The target was the anti-sigma factor antagonist from Streptomycetaceae.

Target sequence: MSTLGINVSEAPPRTTIALTGELDLETCPQVTTVTDELRLRGTTLRVDLSGVTFIGSTSLNMLLSLRLRAEAEGGTLELTGLQHQAERVLALTGTRDLFRILPSVPPVAPGVVGACC

Starting nanobody, numbered sequentially along the chain: EVQLVESGGGLVQAGDSLRLSCTASGRFYNIFTLAWFRQAPGKEREFVSVISLLRGNTDYADSVRGRFSISADSAKNTVYLQMNSLKPEDTAVYYCAVSKLFSPGPPREPGEYDHWGQGTQVTVSS

Here is the predicted structure of the unmutated complex.
Amino acid sequence: MSTLGINVSEAPPRTTIALTGELDLETCPQVTTVTDELRLRGTTLRVDLSGVTFIGSTSLNMLLSLRLRAEAEGGTLELTGLQHQAERVLALTGTRDLFRILPSVPPVAPGVVGACC
Amino acid sequence: EVQLVESGGGLVQAGDSLRLSCTASGRFYNIFTLAWFRQAPGKEREFVSVISLLRGNTDYADSVRGRFSISADSAKNTVYLQMNSLKPEDTAVYYCAVSKLFSPGPPREPGEYDHWGQGTQVTVSS
């Protein structure tokens, strides 16, 4: 049985949904139940995927549906915390440009800038 | 379940215009692609036009390119097919179809579509 933790943090104009665990056919409806209660007009909905190591077609369709809803209601969807597998799925499916993706900031190493001085 | 209702068909003369509508019941944020197909008597169903609801890009069959225009109104859950400069060869039952599965390119094959409307008749007299 798949399990998913969902943490909602509201700090207008942003709402952050942090997902932890498995995001699949059994658990994606739990996310939809939560997001159905949100008013998206004039807000940024941020989905934090840092606790999700694997995405597939079901989770991709859920995220694409959230993007369409946000656009229709006058809000914005952002993704953050994509892990390597998720990044690869978005690249292979050609869907990366359909999302506003925030840069991942590693806890230790900032992005390498070729500052040769 | 999604239900699709086409409207706007009718009998017109060659050179006239018609606008078809396809309305999805309820609010559907999981419909990614909508297409129009048509079927003339004794012929196979053929692709007419498609729009991606995610990207907004469109495509058309060569036989209608430049004469037909597809557009969407997401606030009304409706997609339109504007048909200008109609010819007797455009006579057919027109169907809207939707896909709930993401596809990188807008699909042209009927088998790529999950749900279909009942059709609306367009008849173009010479």

All structures and binding effects here were computed, and would need experiments to confirm them.

## Variant 1: Y29L/R55Y

Binder Y29, in CDR1, lay against target R69 and A72 and made a backbone hydrogen bond to S65. Binder R55, in CDR2, formed a salt bridge with target D97, hydrogen-bonded to the G94 backbone and touched L98. If tested, Y29L/R55Y was expected to come out far behind the starting design. No reliable pose emerged, perhaps partly because tyrosine lacked the charge to pair with target D97.

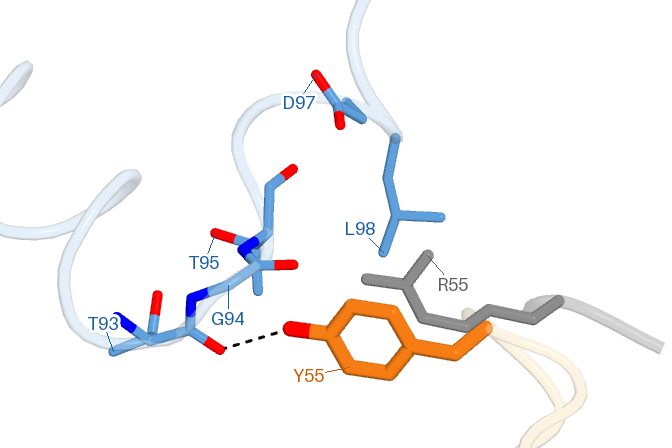
R55Y is shown with the old side chain in gray, the new in orange, and target residues including G94, D97 and L98 in blue. Throughout, dashed lines are the polar contacts of just the one model drawn; the description keeps to bonds found in a majority of the models.

## Variant 2: Y29R/R55K

These swaps replaced the ring beside target R69 and the arginine paired with target D97. Introducing them gave a steep decline in predicted binding. The complex was uncertain, but arginine may have repelled target R69, while lysine kept the charge without arginine's broad hydrogen-bonding group.

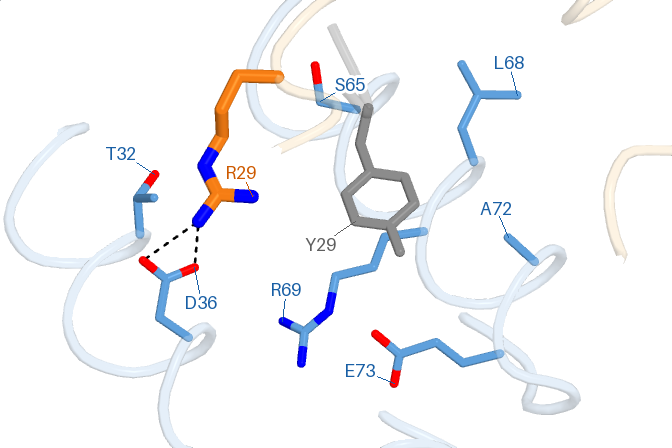
Y29R is shown with target S65, R69, A72 and E73.

## Variant 3: L54M/F102N

Consider L54M/F102N. Binder L54 rested on target L64 and L68, with a backbone hydrogen bond to R67; binder F102, in CDR3, touched target L64 and T95. The pair badly hurt predicted binding and left no dependable pose. Small, polar asparagine may have covered target L64 poorly, though the flexible methionine could also have contributed.

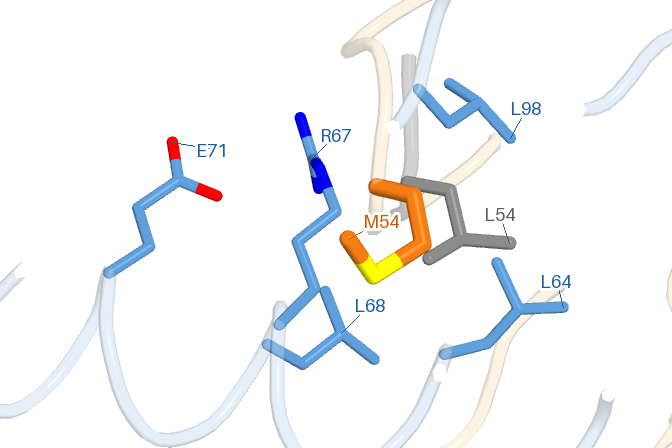
L54M is overlaid on the earlier pose, beside target L64, R67 and L68.

## Variant 4: I31L/L54Q

Binder I31, in CDR1, only grazed target L68, whereas binder L54 sat against it. For the I31L/L54Q variant, computed affinity fell sharply. The new contacts were unresolved, but placing glutamine's polar amide among the target's leucines was a plausible cost.

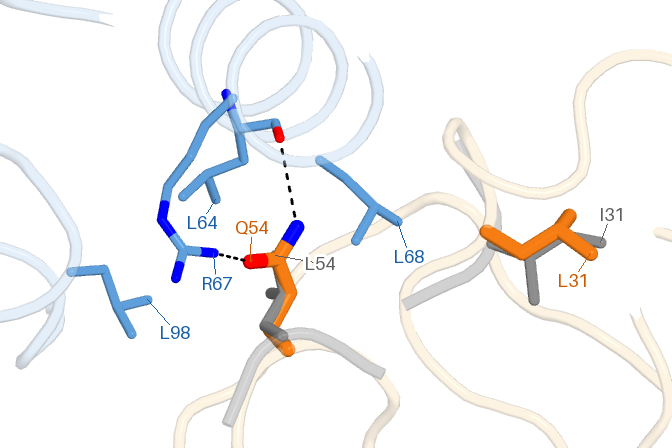
I31L/L54Q is shown with target L64, R67, L68 and L98.

## Variant 5: L53G/R55L

Binder L53, in CDR2, brushed target L68, and binder R55 held target G94 and D97. Compared with the running best, L53G/R55L produced much looser predicted binding, with no convincing placement. Leucine could not supply arginine's polar bonds, and glycine may have slackened the loop.

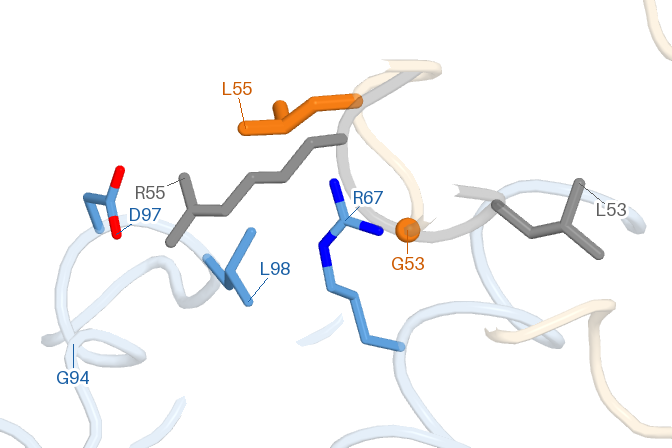
L53G/R55L is overlaid on the earlier pose, near target G94, D97 and L98.

## Variant 6: L34V/K100L

Binder L34, in CDR1, had no lasting target contact, and K100, in CDR3, just reached target N61. L34V/K100L probably left the binder holding more tightly, according to the prediction, and became the running best. Binder V34 and L100 added no contacts, but N30 gained a hydrogen bond to target S65. The swaps may have acted indirectly, by settling the loops.

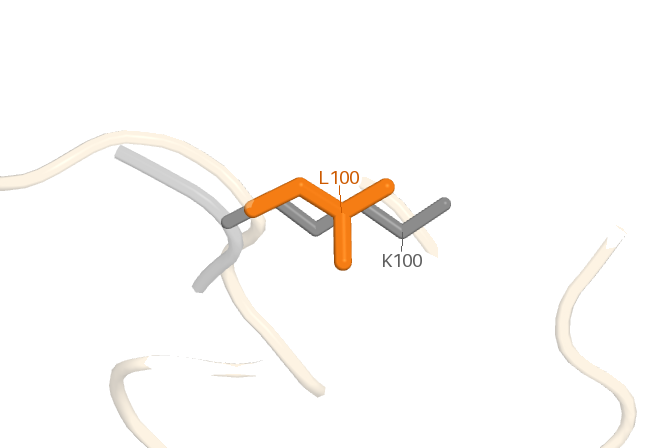
K100L is shown with no target residue close enough to draw.

## Variant 7: S99T/P106L

Neither S99 nor P106, both in the binder's CDR3, steadily touched the target. In a test, S99T/P106L would be expected to finish ahead of the running best, and both swaps were carried forward. The new residues also lacked steady contacts, which left the gain unexplained.

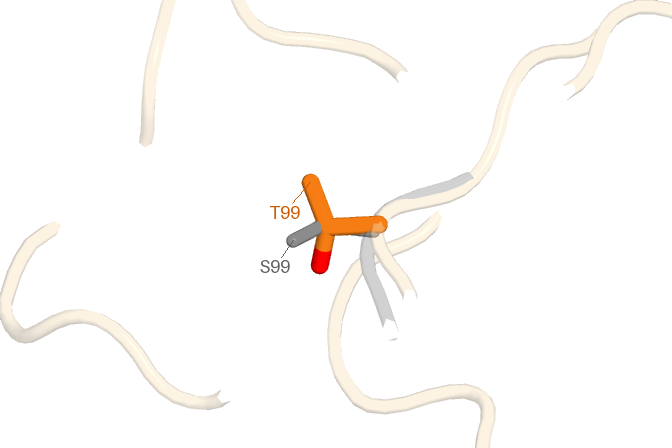
S99T is shown without any target residue in drawing range.

## Variant 8: T99S/S103A

This pair restored serine at binder position 99 and removed the hydroxyl at 103, neither a regular contact site. Introducing it gave essentially no shift in predicted binding, so the running best kept T99 and S103. Both positions stayed out of steady contact, and binder F102 gained a contact with target T93 without evident net benefit.

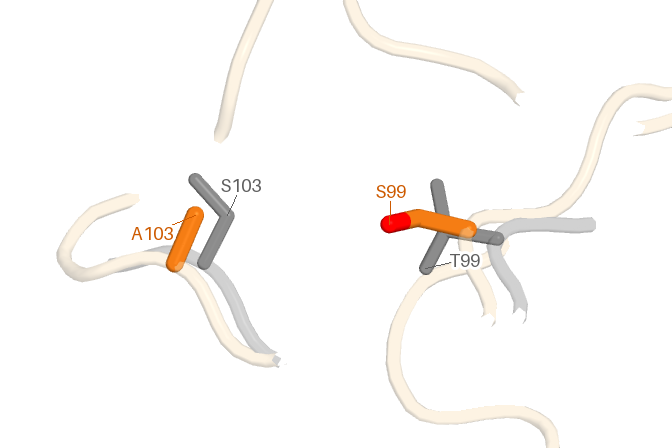
T99S/S103A is shown with no target residue near enough to include.

## Variant 9: F32T/F102L

Take F32T/F102L. Binder F32, in CDR1, lay across target N61, L64, S65 and L68. Binder F102 covered target L64 and T95 and by now made a backbone hydrogen bond to N61. The swaps severely hurt modelled binding, and no trustworthy pose remained. Two smaller side chains probably could not cover the helical surface as the rings had.

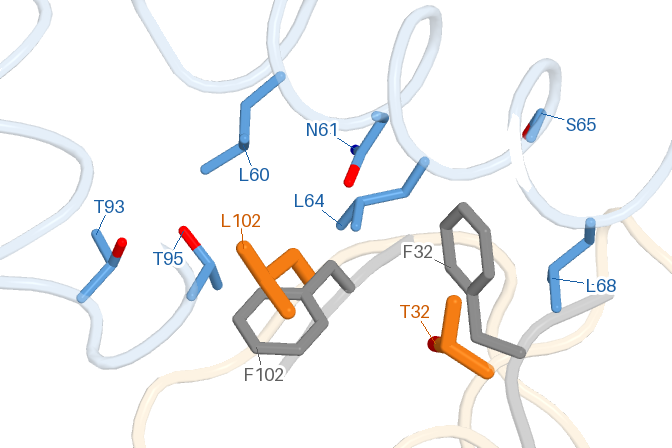
F32T/F102L is shown with target N61, L64, L68 and T95.

## Variant 10: L53W/F102S

Binder L53 skimmed target L68, while binder F102 leaned on target L64 and T95. For L53W/F102S, predicted affinity dropped steeply and the binder's placement became uncertain. Serine may have given up too much nonpolar surface, or tryptophan may have crowded its neighbours.

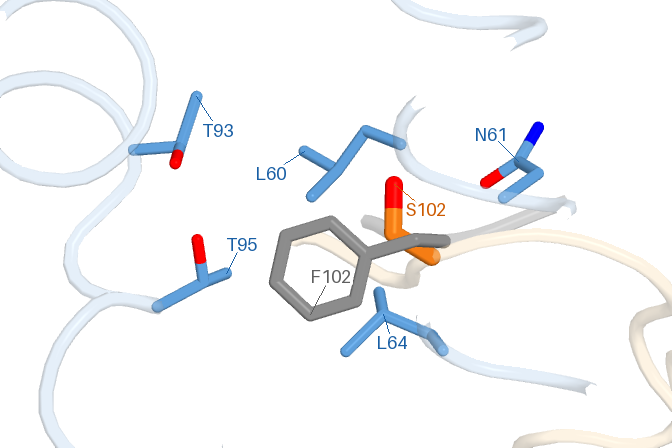
F102S is overlaid on the earlier pose, beside target N61, L64 and T95.

## Variant 11: L54A/R55W

Binder L54 now nestled among target L64, L68 and L98, beside binder R55 and its salt bridge. Against the running best, L54A/R55W produced far looser computed binding, without a credible pose. Alanine was probably too short to reach the leucines, and tryptophan offered bulk in place of charge.

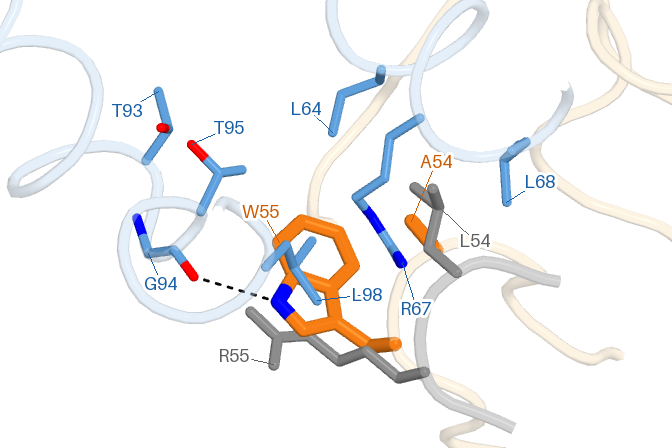
L54A/R55W is shown with target L64, L68, G94 and L98.

## Variant 12: I31F/R55N

Binder I31 lightly touched target L68, and binder R55 engaged target G94, D97 and L98. I31F/R55N was predicted to leave the binder holding much less tightly. Binder F31 still only grazed target L68, while N55 kept target L98 but lost both the salt bridge and the hydrogen bond. This suggested a need for arginine's reach and charge, although the swap was not isolated.

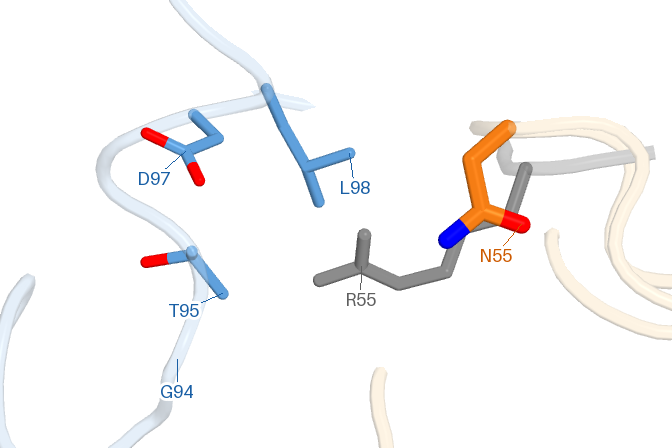
R55N is shown with target G94, T95, D97 and L98.

## Variant 13: T33D/P110E

Binder T33 in CDR1 and P110 in CDR3 had no persistent target contacts. If tested, T33D/P110E was expected to come out ahead, and it became the running best. Neither acidic side chain steadily met the target, but binder Y29 gained a hydrogen bond to target E73, possibly through a small shift of CDR1.

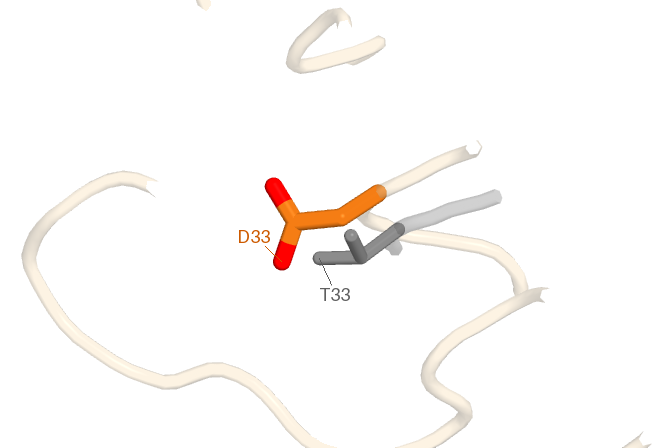
T33D is shown with no target residue close enough to appear.

## Variant 14: Y29P/L54I

Binder Y29 bonded to target S65 and E73 and lay against R69, while binder L54 occupied the target's leucine patch. Introducing Y29P/L54I brought a decline in predicted binding. Binder I54 kept leucine's contacts and added packing against target R67, but P29 lost steady contact altogether. That loss seemed the likelier cause, and new contacts from binder F28 to target D36 and R69 apparently did not compensate.

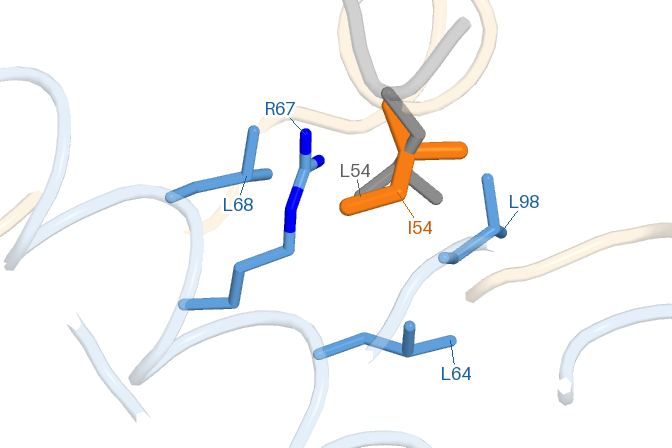
L54I is shown with target L64, R67, L68 and L98.

## Variant 15: Y29F/F32N

Turn to Y29F/F32N, which removed the binder hydroxyl facing target E73 and the ring spanning target N61, L64, S65 and L68. It greatly hurt predicted binding, and the complex could not be modelled reliably. Lost hydrogen bonding, lost nonpolar packing or both could have been responsible.

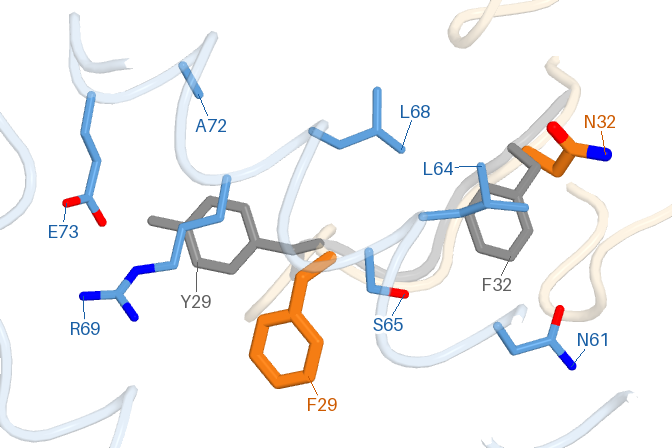
Y29F/F32N is overlaid on the earlier pose, near target L64, S65, L68, R69 and E73.

## Variant 16: R55I/F102L

Binder R55 paired with target D97, and binder F102 covered target L64 and T95. For R55I/F102L, computed affinity declined heavily, with no clear pose. Both replacements were hydrophobic, but that probably could not stand in for a charge and a flat ring.

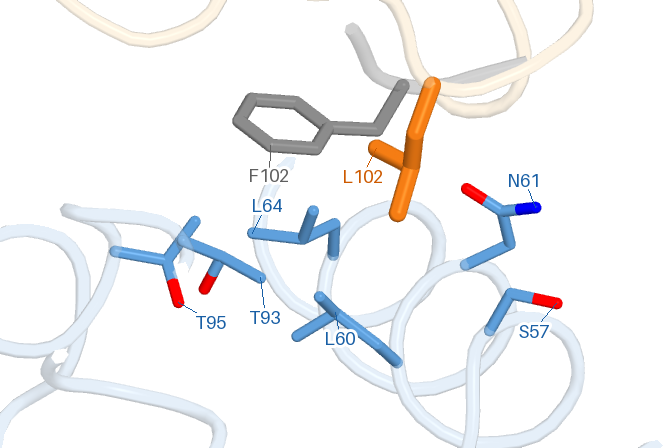
F102L is overlaid on the earlier pose, beside target N61, L64, T93 and T95.

## The overall best

The best design carried L34V/K100L, S99T/P106L and T33D/P110E. It was predicted to bind far better than the start, with moderate confidence in its interface.

Final sequence: EVQLVESGGGLVQAGDSLRLSCTASGRFYNIFDVAWFRQAPGKEREFVSVISLLRGNTDYADSVRGRFSISADSAKNTVYLQMNSLKPEDTAVYYCAVTLLFSPGLPREEGEYDHWGQGTQVTVSS

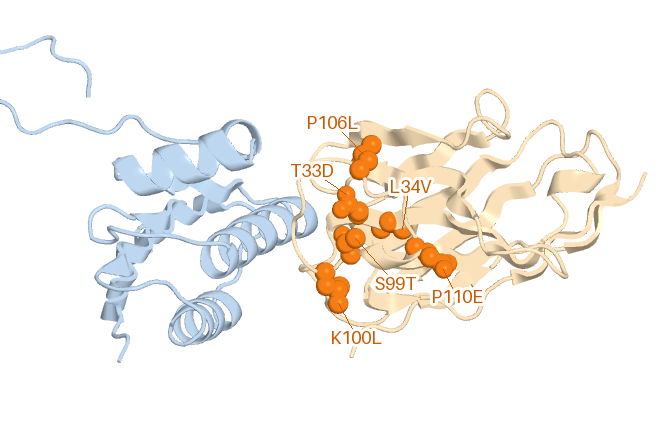
The final complex is shown with the target in pale blue, the binder in pale orange and the changed side chains as orange spheres.

The predictions favored a hydrophobic centre: aromatic rings at binder positions 32 and 102 and leucine at 54, together covering target L64, L68, T95 and L98. Around it they favored polar partners, especially binder R55 for target G94 and D97, and binder Y29 for target S65, R69 and E73. In the final model, binder N30 also bonded to target S65, and binder R27 formed a salt bridge with target D36.

Every variant that altered binder position 29, 32, 54, 55 or 102 fared worse, although paired swaps obscured individual blame. The predictions thus argued against shrinking the central side chains, making them polar, or replacing Y29 or R55. They favored keeping those residues and varying loop positions with little or no target contact.